# Editing an antibody against a Balneolales copper-binding protein

The surface this antibody covered on its target, a copper-binding protein from Balneolales, had three parts: a methionine-rich patch centred on a strand and flanked by arginines, a loop of mixed acidic, polar and nonpolar residues leading into it, and a short helix near the C-terminus. Every structure and outcome described here was predicted, and none was measured.

Target sequence: MTHNRLLPLLLFAFLPFSFASCGEKEPAAADEVYEVRGRYLSTDMRGESISVVHETIPDVMNAMRMSLRIDDPTVSDGLQTGDVIRFDMVRTEAGWYARNIEVLPPETELDLPENLQDVGLPQ

Starting antibody Fv: VH: EVQLVESGGGLVQPGGSLRLSCATSGFDFDSYSESWVRQPPGKALEWLGFILSEFFLGTTEYSASVKGRFSISRDNSQSILYLQMNTLRAEDSATYYCARSYFPSTIIDYWGQGTSVTVSS VL: DIVMTQSPSSLAVSAGEKVTMSCKSSQSLYISRNKKSFLAWYQQKPGQSPKLLIYWDSTRYSGVPDRFTGSGSGTDFTLTINGVQAEDLAVYYCKQDLYPYTFGGGTKLELK

Modelled complex:
């Protein structure tokens, strides 16, 4: 993955003395965790993913609407469309997951572009 | 070497349909997001939509100009991106590019060579 | 949708000269958390597909010569080429990186 800049950072840490062992592969990166804020839109019918409109995640993702897997279907219990949330966006070997979802005060100002400000709100 | 190669362009009548393909190589297709961008002859670039990587469940978004008429899909097993174009109009005549987004998903860093679509009676 | 307006539509300069071109957005592209405006510049040479030059208002993409400089913030942006060379003949497009993504109309650079 060319966009996996965190993995090259690990390579920079080891590169001068990088693993010269023949046949040895670079070990899997530790899970990367990014704190994300956004507005909850929906959970899919099987409870396997959520849709959110989220703030820009520095050096990772622009603000956008997206879907993201959850690996514990109960983490979205009680969420309502329009809730302002924070969650951990976790990169694992199996992919990206939303974890540790918490509802924030509804008056929390999200730093969203104008065209995304009202996504998930009535009207 | 990262490569994106569009195909499937041609002449089509108004109201018709056409499916474009974008064959990719040289990168882990499943981990990237892709866009379609078009350029009418002698005119500016126009972003049409994106499809996020499998990690984000292939979420799609479209520009207002094509929403409801065009759809983007991906075949991760073959590393191919598709653009299905329906209800074509004369103003859809353009060179169509597939493009790879740099991670994060919005900065386009590699473009294909383009395929030409002409909508004419 | 955010409208991107580029000016001039074309300009002609002599090799070695300094060139500036403008891109204006109908809404602010500045994101406070990032302290960046989400604006990119692309170069399209005749008969070629576009290439990324600059992203996040001023960050130069890898391999882009340092004669290319992006500046500005919010709604007003400038691409500067310090010492134009023959290979810089192209149309230059700005693109805003907020939803939905939109391009400017382009500025065509010609050499005399």
């Amino acid at each position: 993955m060319t966009h996996n800049r965190l993995l090259p950072l690990l390579l920079f840490a080891f590169l001068p003395f990088s693993f010269a062992s023949c046949g040895e592969k670079e070990p899997a990166a530790a899970d990367e965790v990014y704190e994300v804020r956004g507005r909850y839109l929906s959970t899919d019918m099987r409870g396997e993913s959520i849709s959110v409109v989220h703030e820009t995640i520095p050096d990772v993702m622009n603000a956008m609407r997206m879907s993201l897997r959850i690996d514990d279907p109960t983490v979205s219990d009680g969420l309502q469309t329009g809730d302002v949330i924070r969650f951990d966006m976790v990169r694992t070997e199996a992919g990206w997951y939303a974890r540790n979802i918490e509802v924030l005060p509804p008056e929390t100002e999200l730093d969203l572009p104008e065209n995304l400000q009202d996504v998930g709100l009535p009207q | 070497e990262v490569q994106l190669v569009e195909s499937g362009g041609g002449l089509v009548q108004p109201g018709g349909s056409l499916r474009l393909s974008c064959a990719t190589s040289g990168f882990d297709f499943d981990s990237y997001s892709e866009s379609w961008v078009r350029q009418p002859p002698g005119k500016a670039l126009e972003w049409l939509g994106f499809i996020l990587s499998e990690f984000f469940l292939g979420t799609t978004e479209y520009s207002a100009s094509v929403k409801g008429r065009f759809s983007i899909s991906r075949d991760n097993s073959q590393s191919i991106l598709y653009l299905q174009m329906n209800t074509l109009r004369a103003e859809d005549s353009a060179t169509y590019y597939c493009a790879r987004s740099y991670f994060p998903s919005t900065i386009i860093d590699y473009w294909g060579q383009g395929t030409s679509v002409t909508v004419s009676s | 949708d955010i409208v991107m307006t580029q000016s001039p539509s074309s300009l002609a300069v002599s090799a070695g000269e300094k060139v500036t071109m403008s891109c204006k957005s109908s809404q602010s592209l500045y994101i406070s958390r990032n302290k960046k405006s989400f604006l990119a510049w692309y170069q399209q040479k005749p008969g070629q597909s576009p290439k990324l030059l600059i992203y996040w208002d001023s960050t130069r993409y890898s391999g882009v010569p340092d004669r290319f400089t992006g500046s500005g913030s919010g709604t007003d942006f400038t691409l500067t080429i310090n010492g134009v060379q023959a290979e810089d003949l192209a149309v230059y497009y700005c693109k805003q990186d907020l939803y939905p993504y939109t391009f400017g109309g382009g500025t065509k650079l010609e050499l005399k």

HC and LC mark the antibody's heavy and light chains, and numbering runs sequentially along each chain rather than following an antibody scheme.

At the start, CDR-H2 lay along the strand, with HC Leu52 against target Met64 and HC Phe56 among target Met61, Met66, Leu68 and Trp96. CDR-H3 and CDR-L1 shared the target loop from Glu55 to Asn62, while CDR-L3 reached the helix. Each variant was built from the running best and compared with it.

Variant 1. HC Y102F/LC S32R gave a better predicted binder and became the running best. HC position 102 lost a hydroxyl but had no steady target contact with either ring. LC Ser32 had made a backbone hydrogen bond to target Asp111, which the arginine only grazed. Elsewhere, HC Thr60 gained a backbone hydrogen bond to target Arg65. These contacts did not clearly explain the gain or assign it to either edit.

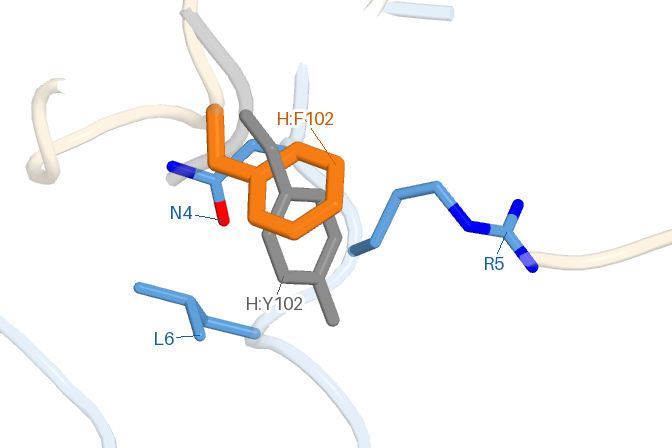
HC Y102F with target Asn4, Arg5 and Leu6, showing the old side chain in gray, the new one in orange and the target residues in blue. Only one of the repeated predictions is pictured each time, with dashes for its possible hydrogen bonds; the description keeps to bonds found in a majority of the models.

Variant 2. With HC T106Y, the design was expected to be a weaker binder, and the edit was dropped. The CDR-H3 threonine had hydrogen-bonded to target Asn62, whereas tyrosine leaned on target Met61. Packing was also lost between HC Thr59 and target Arg65, and between HC Phe103 and target Trp96. The ring may have been too bulky to fit without disturbing other contacts.

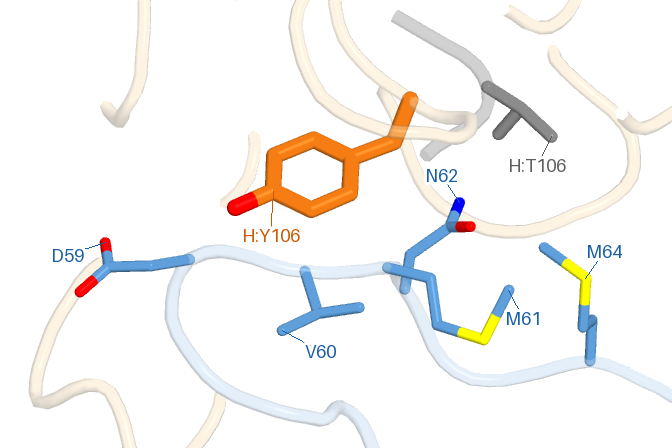
HC T106Y with target Met61, Asn62 and their neighbours.

Variant 3. LC I31E produced a far better predicted binder, which took over as the running best. Isoleucine in CDR-L1 had simply rested against target Thr56. Glutamate kept that packing and added a hydrogen bond, while the pose shifted and LC Arg33 settled against target Glu55. Giving the threonine a polar partner apparently outweighed bringing a negative charge close to target Asp111.

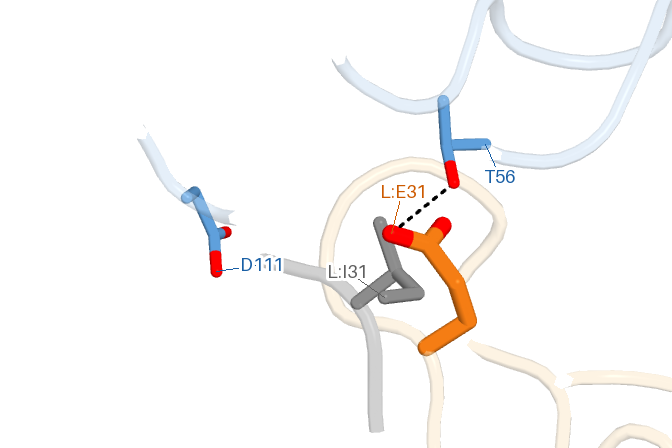
LC I31E with target Thr56 and Asp111.

Variant 4. HC G26T/HC F103I left predicted binding about the same, so neither edit was kept. HC position 26, in CDR-H1, made no steady target contact before or after. HC Phe103 had only brushed target Trp96, and isoleucine found no lasting partner. Although the pose shifted, there seems to have been little contact to lose.

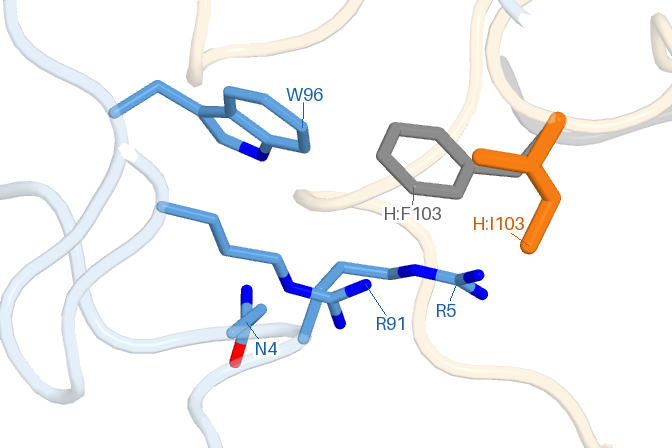
HC F103I with target Asn4, Arg5, Arg91 and Trp96.

Variant 5. HC S105W/LC R33I produced a far poorer predicted binder and was set aside. In CDR-H3, serine's faint contact with target Val60 gave way to tryptophan packing against target Met61. In CDR-L1, isoleucine still met target Pro58 but lost arginine's packing and salt bridge with target Glu55. Losing that charge pair plausibly cost more than was gained by removing a positive charge near target Arg37, though the large tryptophan could also have been responsible.

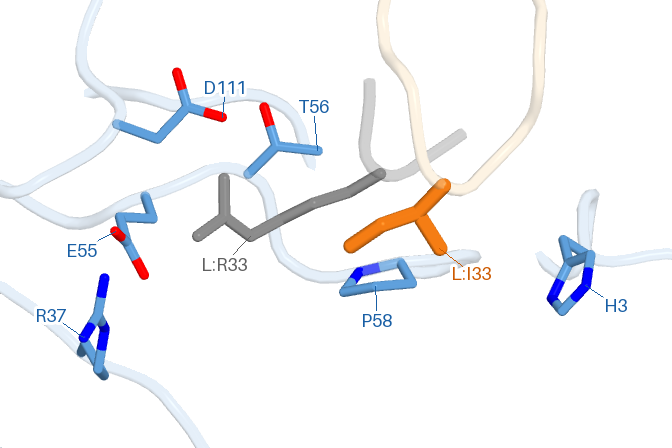
LC R33I with target Arg37, Glu55, Thr56 and Pro58.

Variant 6. HC T106S was expected to make a weaker binder, and the running best stayed as it was. Serine preserved the hydrogen bond to target Asn62, but the pose moved and LC Arg33 no longer packed against target Glu55. Threonine's methyl group may have helped position CDR-H3, although the local contacts did not explain the decline.

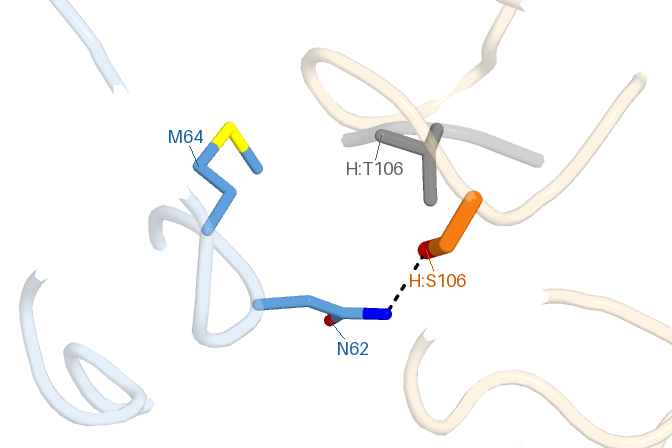
HC T106S with target Asn62 and Met64.

Variant 7. The pair HC F103N/LC F38K yielded a poorer predicted binder and was not carried forward. Asparagine gave up HC Phe103's light touch on target Trp96. At LC position 38, ring packing against target Asn62 became a lysine hydrogen bond. The shifted pose brought HC Phe55 onto target Gly95 and separated LC Glu31 from target Asp111, but took LC Arg33 off target Pro58. Since variant 4 had tolerated losing HC Phe103, the LC ring may have mattered more, though neither edit was tested alone.

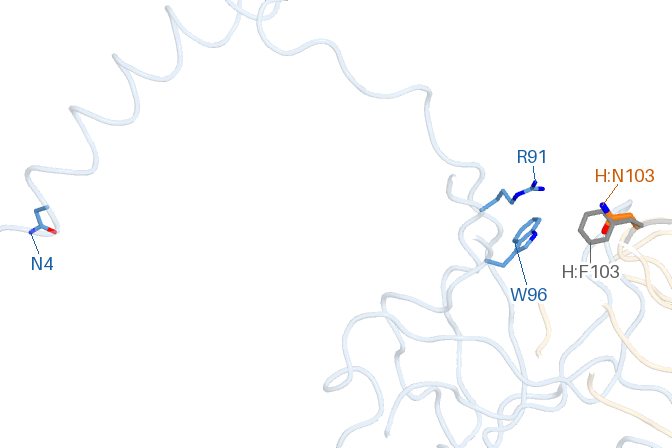
HC F103N with target Asn4, Arg91 and Trp96.

Variant 8. After HC L52F, the design was expected to be a much weaker binder, so leucine stayed. Both side chains lay against target Met64 and Met66, but the larger ring came with a shift in pose. HC Glu54 lost a salt bridge to target Arg69, and HC Thr59 came away from target Arg65. HC Phe55 traded its packing against target Trp96 for contact with Gly95 and backbone hydrogen bonds to Arg69 and Trp96. The extra bulk probably changed how CDR-H2 sat on the strand.

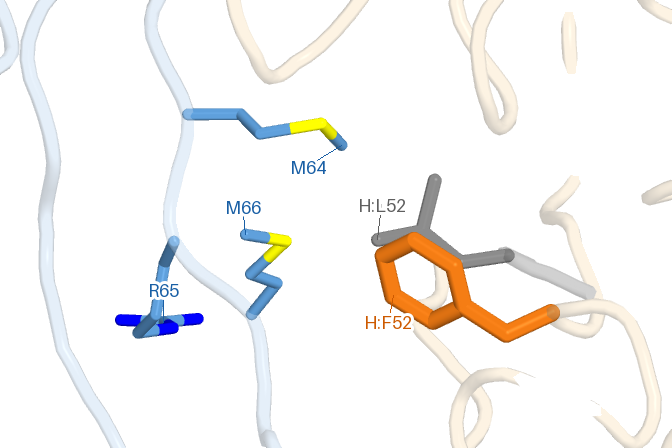
HC L52F with target Met64, Arg65 and Met66.

Variant 9. HC L57I/HC R100Y was a far poorer predicted binder and was discarded. Isoleucine retained leucine's contacts with target Ser67 and Arg69 and added Leu68, while neither residue at HC position 100 steadily touched the target. The pose shifted, creating contacts that included HC Tyr32 with target Met61. As in variant 8, however, the salt bridge to target Arg69 went, along with HC Phe55's packing against Trp96 and HC Thr59's against Arg65. Either isoleucine's branching near the backbone or an indirect change in CDR-H3 could have been the cause.

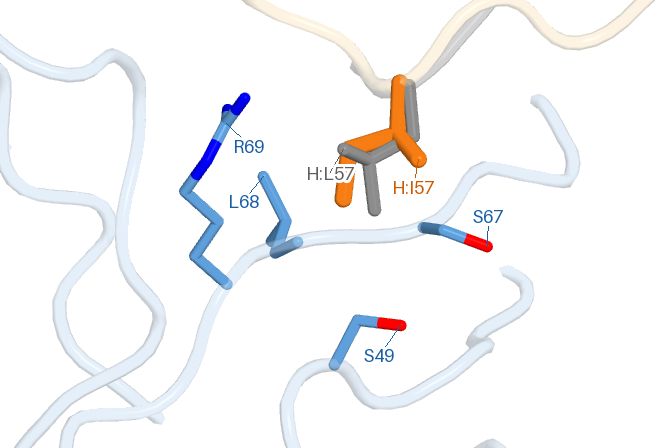
HC L57I with target Ser49, Ser67, Leu68 and Arg69.

Variant 10. Predicted binding with LC Y55F/LC Y61M was essentially unchanged, and both tyrosines were retained. Neither the framework position, LC 55, nor the CDR-L2 position, LC 61, had a steady target contact before or after. That probably explains why the edits were tolerated despite a shift in pose.

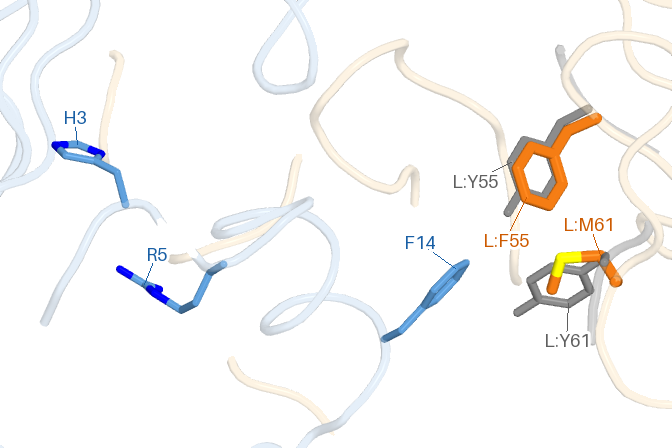
LC Y55F/LC Y61M with target His3, Arg5 and Phe14.

Variant 11. HC L52V gave a far poorer predicted binder and was rejected. Leucine had reached target Met64 and Met66, but the shorter valine only skimmed Met64. In the altered pose, HC Phe55 gained backbone hydrogen bonds to target Arg69 and Trp96, yet HC Glu54 lost its salt bridge and HC Thr59 its packing against target Arg65 and Met66. Together with variant 8, this suggested a narrow size preference, with leucine between too small and too large.

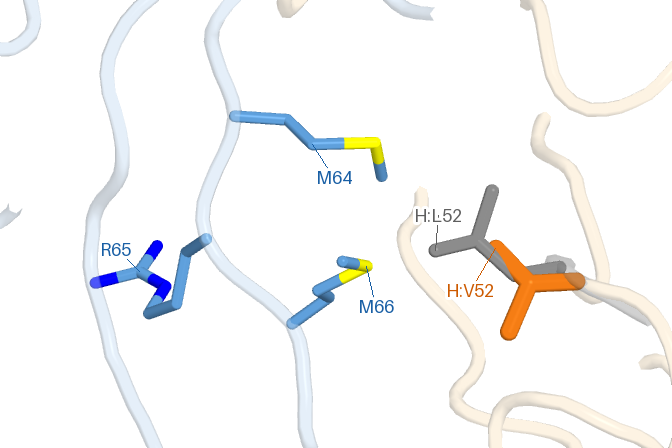
HC L52V with target Met64, Arg65 and Met66.

Variant 12. HC F56L/LC Y61N was expected to be a much weaker binder and went no further. The phenylalanine had nestled among target Met61, Met66 and Leu68. Leucine kept only Met66 of these, meeting target Glu24 and Trp96 as the pose moved, and HC Glu54 lost both its hydrogen bond and its salt bridge to target Arg69. LC position 61 still had no steady contact, making the lost HC ring the likelier, though unproven, cause.

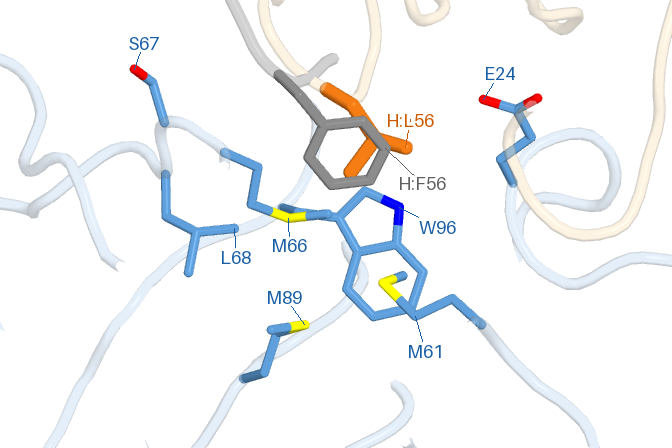
HC F56L with target Glu24, Met61, Met66, Leu68 and Trp96.

Variant 13. HC T106Q/LC S62W made no clear difference to predicted binding and was not adopted. Glutamine packed against target Asn62 in place of threonine's hydrogen bond, and LC Arg33 slipped off target Pro58. LC position 62 had no steady partner in either form. The hydrogen bond therefore seemed replaceable, at least in this pairing.

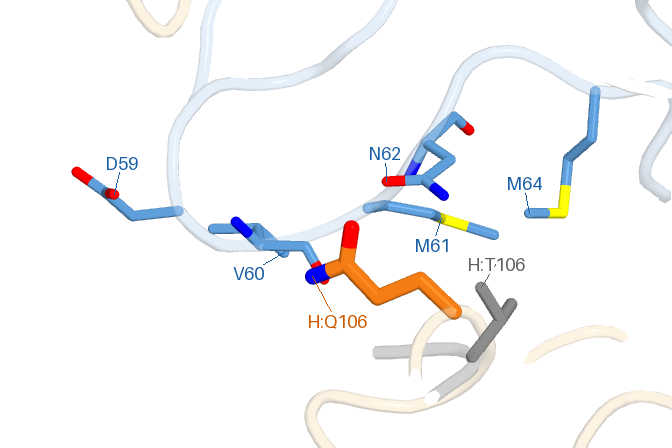
HC T106Q with target Met61, Asn62 and their neighbours.

Variant 14. Combining HC F56T/HC T59Y gave a far poorer predicted binder, and both edits were dropped. HC Phe56 had covered the methionine patch, while HC Thr59 had lain against target Arg65 and Met66 and hydrogen-bonded to the backbone of Ser67. The edited antibody could not be placed reliably, so its contacts were unknown. Removing one ring and adding another close to the strand may have spoiled the fit of CDR-H2.

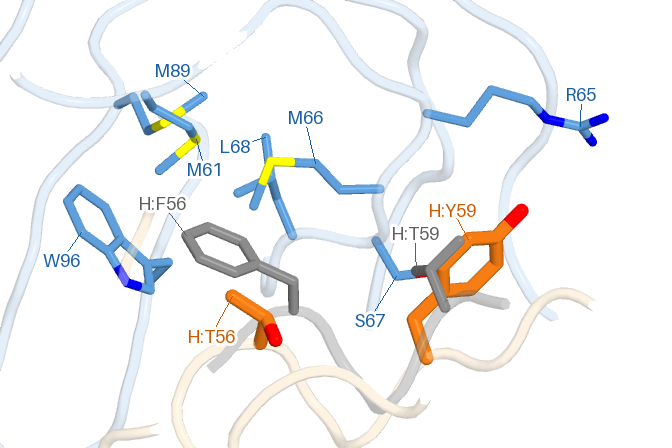
HC F56T/HC T59Y with target Met61, Arg65, Met66, Ser67 and Leu68.

Variant 15. With HC T106S/LC N34Q, the design was expected to be a stronger binder, and it replaced variant 3 as the running best. Serine kept the hydrogen bond to target Asn62. LC Asn34 had hardly reached target Thr56, Pro58 and Asp59, whereas glutamine, one methylene longer, packed against Pro58 and hydrogen-bonded to both the backbone and side chain of Asp59. HC Phe103 also gained packing against target Asp59 and Val60. Because HC T106S alone had fared worse on the same background, the gain most likely came from the glutamine's reach.

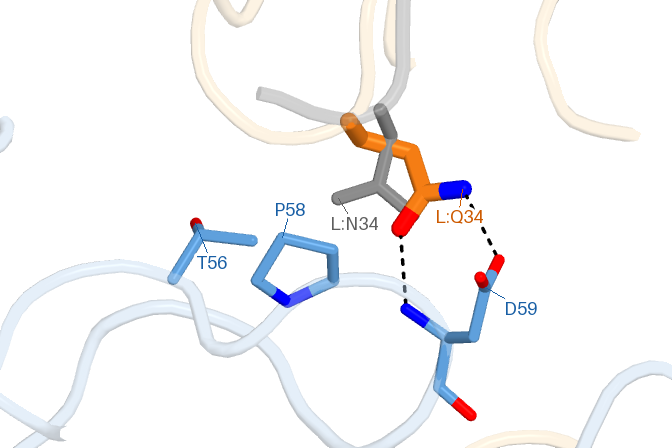
LC N34Q with target Thr56, Pro58 and Asp59.

Variant 16. LC R32S/LC T59N was predicted to bind about as well as the running best, which was retained. Arginine's salt bridge with target Asp111 became a serine hydrogen bond, and LC position 59 had no steady contact either way. HC Phe55 and HC Phe56 picked up target Gly95 and Trp96, respectively, while LC Phe38 left target Thr56. Either kind of polar partner appeared acceptable to the aspartate.

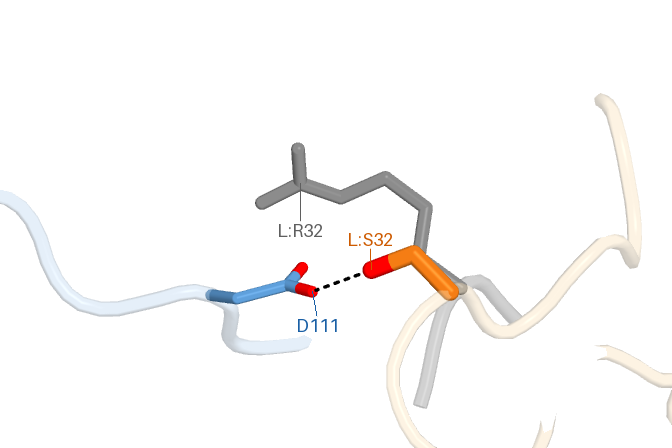
LC R32S with target Asp111.

The best design overall was variant 15, a far better predicted binder than the start, with a confidently modelled interface. It carried HC Y102F/HC T106S/LC I31E/LC S32R/LC N34Q.

Final sequence: VH: EVQLVESGGGLVQPGGSLRLSCATSGFDFDSYSESWVRQPPGKALEWLGFILSEFFLGTTEYSASVKGRFSISRDNSQSILYLQMNTLRAEDSATYYCARSFFPSSIIDYWGQGTSVTVSS VL: DIVMTQSPSSLAVSAGEKVTMSCKSSQSLYERRQKKSFLAWYQQKPGQSPKLLIYWDSTRYSGVPDRFTGSGSGTDFTLTINGVQAEDLAVYYCKQDLYPYTFGGGTKLELK

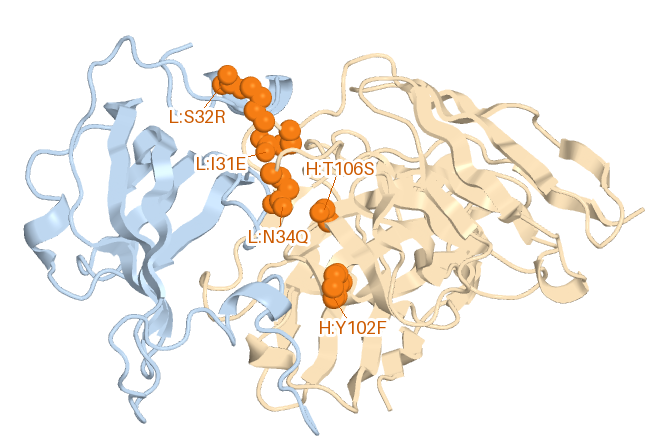
The whole final complex, with the target in pale blue, the antibody in pale orange and the side chains that differ from the start as orange spheres.

On the target's methionine patch and strand, the predictions favored the original CDR-H2: a medium-sized aliphatic leucine at HC 52 and, judging from paired edits, an aromatic ring at HC 56, leucine at HC 57 and a small hydrogen-bonding threonine at HC 59. HC Glu54 and HC Glu61 met the flanking target Arg69 and Arg65. Every variant that edited CDR-H2 was a far poorer predicted binder, even when new contacts appeared.

The clearest predicted gains came from giving the target's loop polar partners in CDR-L1: glutamate at LC 31 for Thr56 and glutamine at LC 34 for Asp59. The predictions also leaned toward keeping the positive LC Arg33 opposite target Glu55 and the aromatic LC Phe38 against target Asn62. They argued against resizing the side chains on the methionine patch, placing tyrosine at HC 106, or giving up the charge pairs with target Glu55 and Arg69 in exchange for more packing.